# Mutations in a nanobody against ribonuclease VapC

The target was ribonuclease VapC from the TACK group: MRNWKREVAVLYLDANVFVFAAVNTEDLGDKARSIIRRIQLGEETAVTSALTWDEVFWAVKKHNMELAFEVCEAMMNLPNLEIISADKELALSALRLMRDCHLAPRDALHAATAIACDVDFVVTSDEHFSRVKELKVKGLE

The starting nanobody, numbered sequentially rather than by an antibody scheme, was: QVQLQESGGGLVQAGGSLRLSCAASGSVRLFLSLTWYRQAPGKQREWVATMYRFKPNEYASSVEGRFTLSRDNAKNTVYLQMNSLKPEDTAVYYCNLIYLFNEYWGQGTQVTVSS

Co-folded model of the target and the binder:
């Protein structure tokens, strides 16, 4: 039996990973689905914020309301994905990141959550996460 | 769990027509895309046509004007109408579905066009 701590990376998934997987028919969509497939298979594990489903819902709703419900339900049932509560401690950490790294509040909360979870990579198409020294960013492209 | 079943292949003379079907099981109503590929013996798999949910259908230049995608929502089925068939259209035809976060493949249906 393999030791998951030595062989399995922990990823923080940005909302765009789920949105691209659900609605994008181009290379970004293919790459996002590949990442989610590896998580479903247990080859990697993932965390994201409780805030993430809200972002996914609104982004997918622009395409179709019924799809937004289905995608968010699928996200909440995704194996090997843990959804992290957003609390006061994370919000205070986000405020520090906003000042130190010039992040918008939403990005800062995601970054604070990723740091708190000690993830191996943040998977995002947003260049702003590279401003956070504690994080390693892995693009979709 | 989603399963795909292709049907409608067979033997047809050049100039003839066939209609392929790709039926999806389960509650697939809001697929992102359904794509037909084909593969002749000894050749790489070739893109044929894609039906998108949110943009117009697209066709490979080799089949444009001859092949047409359509769907029947009540049967959860996408059709590929193939007209003016040529011997070079001979291949196993596969459907590929993107739904929610996943990609699914059928097992294929043989199309043989005799000269």

All structures and outcomes were computed, and none was confirmed by experiment.

## R53N+F54I+F101Y

The R53N+F54I+F101Y form of the binder was predicted to grip the target less tightly than the starting design. In CDR2, I54 lost the packing of F54 against target H63, N64 and L67, and N53 lost a marginal contact with N64. In CDR3, Y101 stayed in the hydrophobic pocket of target F18, A21, I36, V71, A74 and M75, also reaching L78 and hydrogen-bonding to the V71 backbone. Burying a hydroxyl may have carried a cost, but the mutations were not separated.

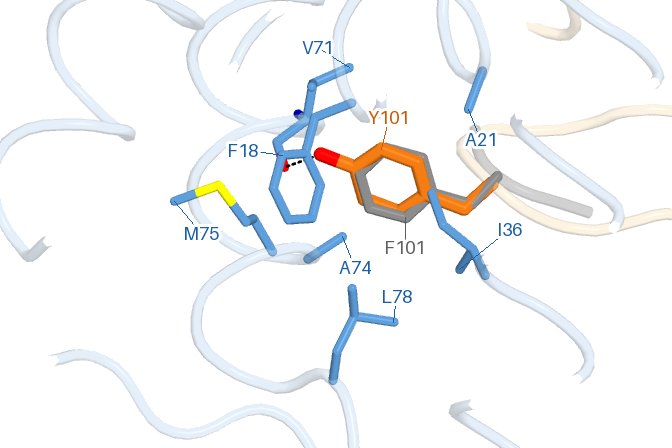
F101Y among target F18, I36, V71, M75 and L78, with the old side chain gray, the new one orange and target residues blue. The close-ups each come from a single predicted structure, whose polar contacts are dashed; some don't hold up in repeat predictions, and the text doesn't count them.

## F31M+L100V+F101W

According to the structural model, F31M+L100V+F101W increased binding to the target. W101 kept the pocket contacts and extended to target R33, suggesting that the larger ring filled the site better, although its contribution was not isolated. V100 retained target V71 but lost E70, and CDR1 position 31 made no lasting contact in either form. Binder F54 traded target N64 for V23, and I98 left R33. This mutant became the running best.

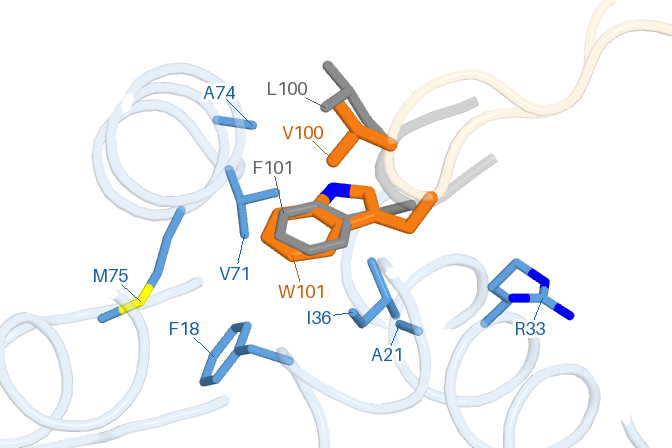
F101W and L100V with target F18, R33, I36, V71 and M75.

## L30F

The modelled interface after L30F was less stable than that of the running best. Leucine and phenylalanine at this CDR1 position both lay against target E66, L67 and E70, so the contacts did not explain the decline.

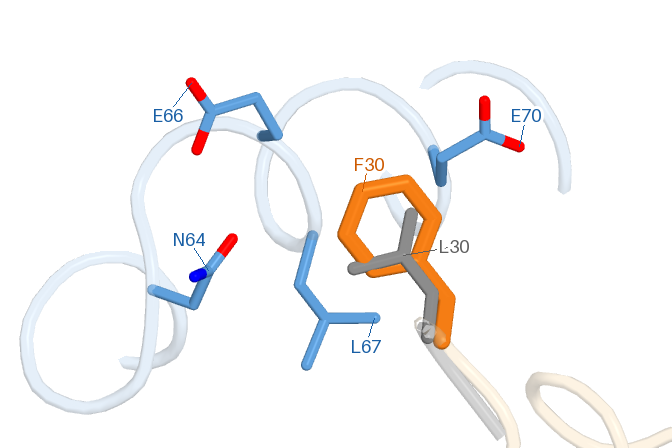
L30F beside target N64, E66, L67 and E70.

## W101Q

With W101Q, predicted affinity for the target worsened sharply. The model could not place the binder reliably, leaving no new contacts to interpret. A smaller, polar amide was probably a poor substitute for an indole among the pocket's nonpolar side chains.

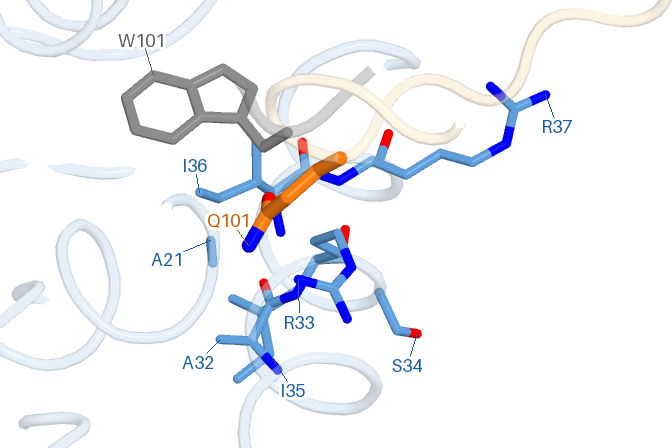
W101Q laid onto the earlier design's pose, near target A21, R33, I36 and R37.

## R53K+N102L

In terms of predicted binding, R53K+N102L was a large step backward from the running best. K53, like the arginine before it, only grazed target N64. In CDR3, N102 had hydrogen-bonded to target Q40, whereas L102, with no polar side-chain atoms, merely brushed it. The lost bond was the likelier cause, though neither mutation was tested alone.

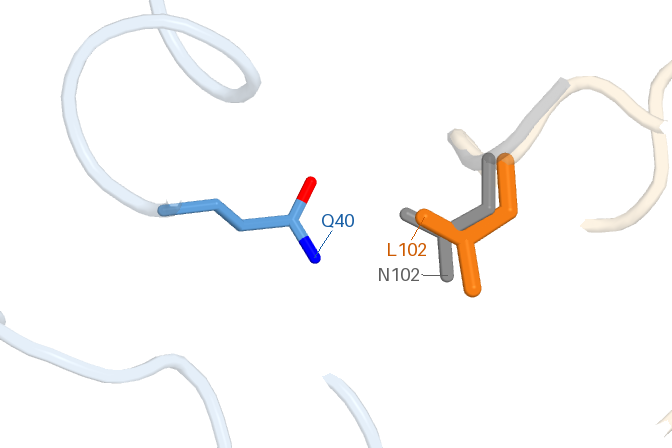
N102L beside target Q40.

## V100I

For this binder, V100I was predicted to be roughly binding-neutral. The longer side chain kept target V71 and added E70 and A74, while binder W101 lost target R33. Extra packing at one position may have been offset at its neighbor, and V100 was retained.

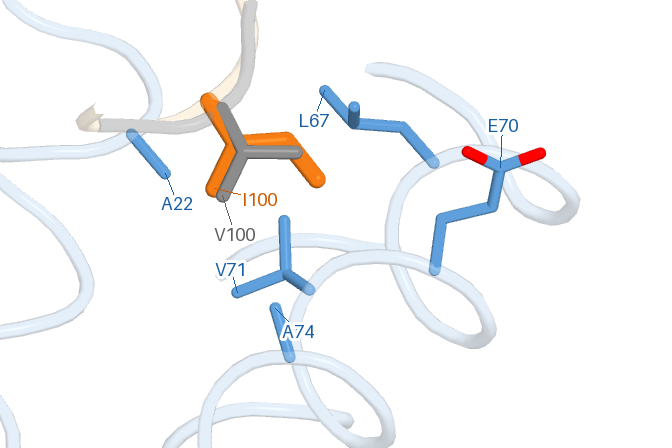
V100I with target A22, L67, E70, V71 and A74.

## L32P+Y52F+F54V

The L32P+Y52F+F54V form was expected to grip the target far less tightly, and no dependable binding geometry emerged. Previously, L32 in CDR1 had rested on target A22, V23 and T25, Y52 in CDR2 on T25, and F54 on V23, H63 and L67. Proline may have distorted the backbone while the other mutations altered the same patch.

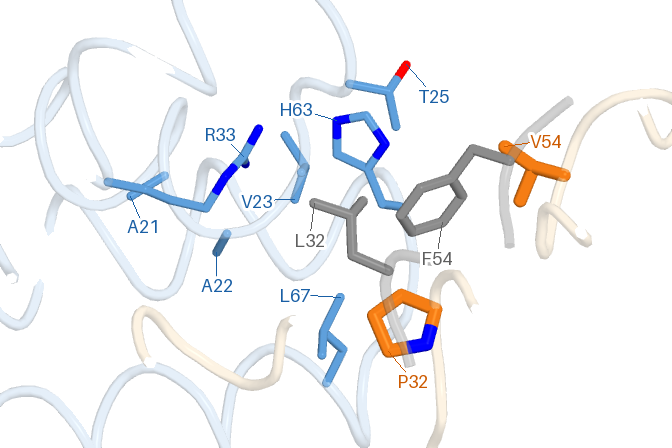
L32P and F54V laid onto the earlier design's pose, near target A22, V23, T25, H63 and L67.

## L30R+W101V

According to the model, L30R+W101V greatly decreased binding, and the binder's placement became uncertain. Valine was probably too short to span the pocket that W101 had occupied. Arginine might have complemented target E66 and E70, which L30 had contacted, but any such benefit did not rescue the mutant.

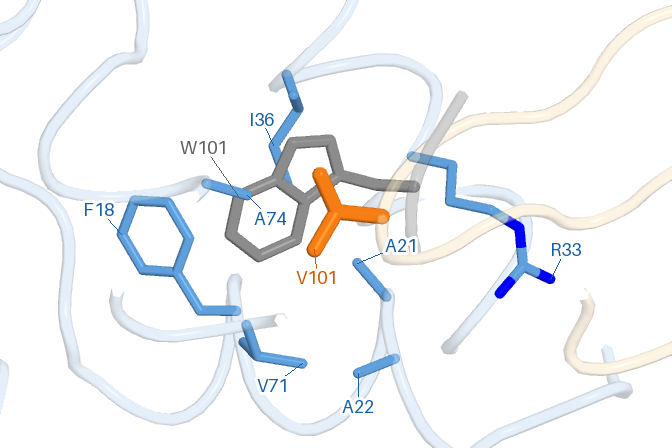
W101V with target F18, A21, R33, I36 and V71.

## V28I

The computed interface after V28I was more stable. Neither side chain at this CDR1 position touched the target consistently, so the contacts offered no explanation, though an effect on loop shape was possible. V28I was carried into the running best.

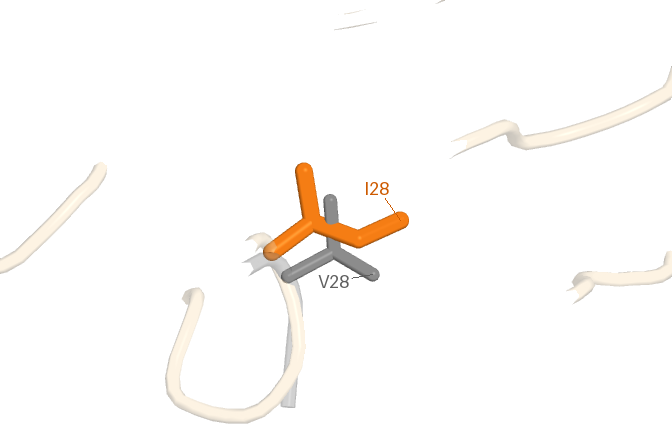
V28I, with no target residue close enough to be drawn.

## L32F+V100P

With L32F+V100P, predicted affinity worsened. F32 kept target A22, V23 and T25 and added N24 and R33, while P100 exchanged V71 for A74. Binder K55 and W101 gained packing against target T25 and A22, respectively. Broader contact thus brought no benefit, perhaps because the ring crowded the interface or proline strained CDR3.

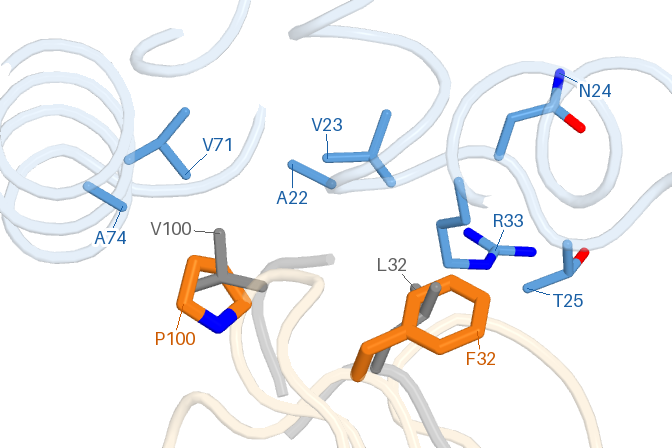
L32F and V100P with target V23, N24, T25, R33, V71 and A74.

## L32F+E103K

In terms of modelled binding, L32F+E103K fell far behind the running best and gave no trustworthy complex. E103 in CDR3 had formed a salt bridge with target R37, which lysine would be expected to repel. L32F had now appeared in two unfavorable mutants, so charge reversal may not have been solely responsible.

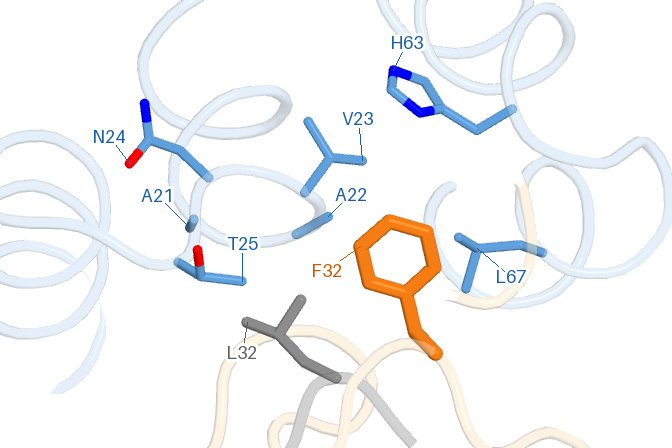
L32F near target A22, V23, N24 and T25.

## R29L+Y52S+V100L

For this binder, R29L+Y52S+V100L strongly hindered predicted binding. In CDR1, L29 gave up the salt bridge between R29 and target E66. The small S52 scarcely reached target T25, and binder N102 lost its hydrogen bond to Q40. L100 still met target V71, so those losses seemed the more likely explanation.

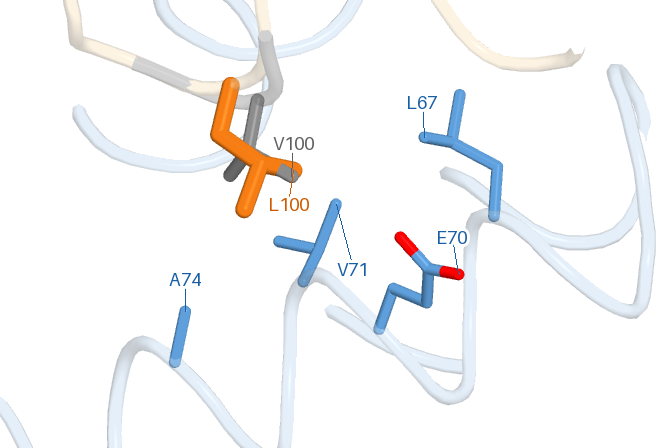
V100L beside target L67, E70, V71 and A74.

## I98Y+W101I

The I98Y+W101I form was predicted to hold the target much less tightly. Y98 in CDR3 lay against target R33, as I98 did in the running best. I101, however, contacted only target A21, A22 and A74, suggesting an underfilled pocket. Binder F54 also lost target H63, and Y99 lost its hydrogen bond to E70.

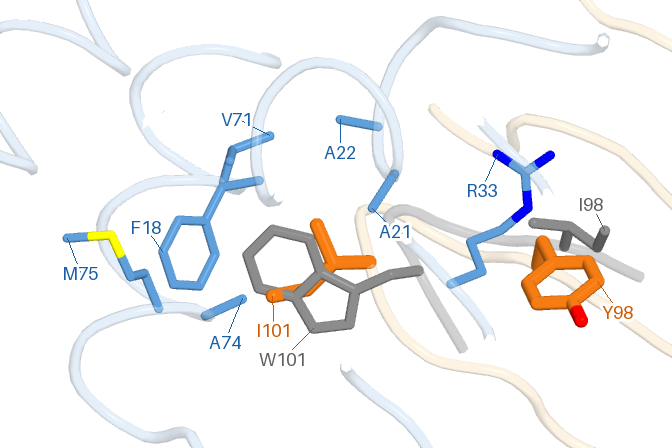
W101I and I98Y with target F18, A21, A22, R33 and A74.

## L30E+Y99G+N102S

The model indicated that L30E+Y99G+N102S decreased binding severely, leaving the binder without a reliable position. E30 put a negative charge where leucine had faced the acidic target residues E66 and E70. G99 removed a side chain that had packed against and hydrogen-bonded to E70, and S102 may have been too short to reach target Q40. Any of these could have contributed.

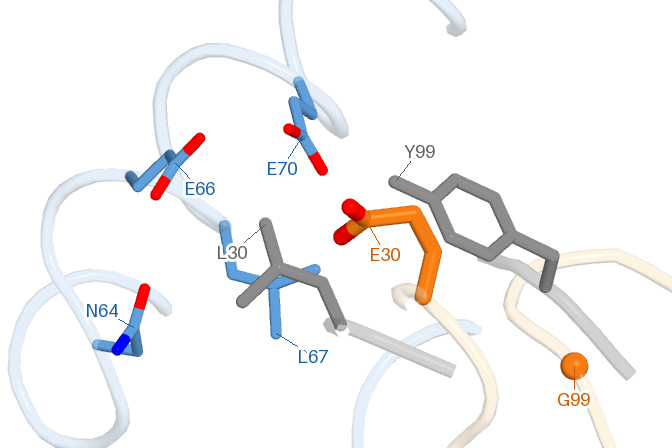
L30E and Y99G near target N64, E66, L67 and E70.

## L30N+K55R+W101F

The predicted interface after L30N+K55R+W101F was far less stable. N30 hydrogen-bonded to target E70 but lost L67. In CDR2, R55 replaced a salt bridge to target E26 with a hydrogen bond to T25. F101 remained in the pocket without reaching R33, and binder L32 and F54 lost target A22 and V23, respectively. The new hydrogen bonds apparently did not compensate for the combined losses.

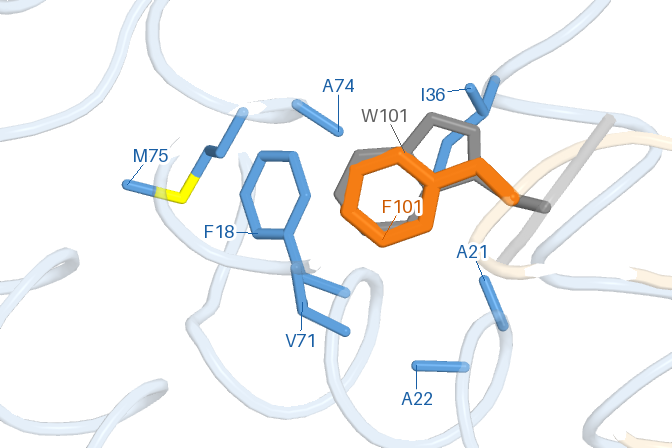
W101F among target F18, A21, I36, V71 and M75.

## F54G+Y99W

In terms of predicted binding, F54G+Y99W was an improvement over the running best, and both mutations were kept. G54 gave up target V23 and H63, and W99 packed against E70 without the former hydrogen bond. Binder W101 gained target A22, while L32 lost it and L30 lost E70. These changes, mostly losses, did not readily explain the gain. Glycine may have let the binder settle differently, or the broader ring at position 99 may have packed better.

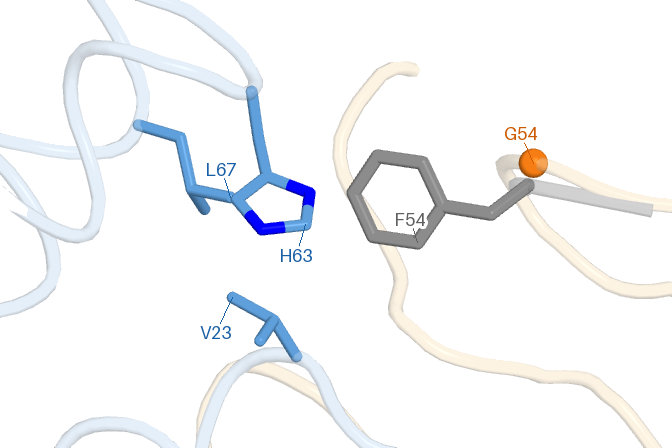
F54G near target V23, H63 and L67.

## Final design and target preferences

The best design carried V28I+F31M+F54G+Y99W+L100V+F101W. Its interface was modelled with confidence, and its predicted binding was far better than that of the starting design.

Its sequence was: QVQLQESGGGLVQAGGSLRLSCAASGSIRLMLSLTWYRQAPGKQREWVATMYRGKPNEYASSVEGRFTLSRDNAKNTVYLQMNSLKPEDTAVYYCNLIWVWNEYWGQGTQVTVSS

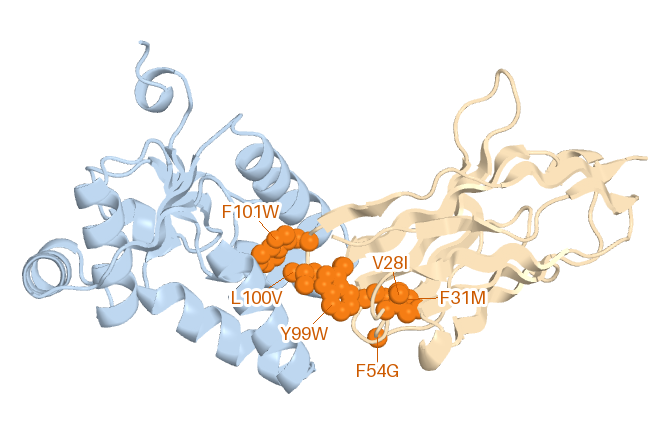
The final complex, with the target pale blue, the binder pale orange and side chains that differ from the start as orange spheres.

The predictions favored, above all, tryptophan at binder position 101, in the helical pocket around target F18, I36, V71 and M75. Nonpolar packing surrounded it: valine or isoleucine at 100 against target V71, L30 against L67, L32 against V23 and T25, and I98 against R33. Aromatic Y52 and W99 covered target T25 and E70. The favored polar pairings joined binder R29 to target E66, K55 to E26 and N102 to Q40, although these were changed only in combinations. Position 54 did not require a side chain, at least alongside W99, and isoleucine was preferred to valine at 28.

The predictions disfavored glutamine at 101 and phenylalanine at 30, each tested alone. Combined mutants also argued, less conclusively, against other smaller residues at 101, polar or charged residues at 30, phenylalanine at 32, proline at 32 or 100, and a positive charge at 103 near target R37.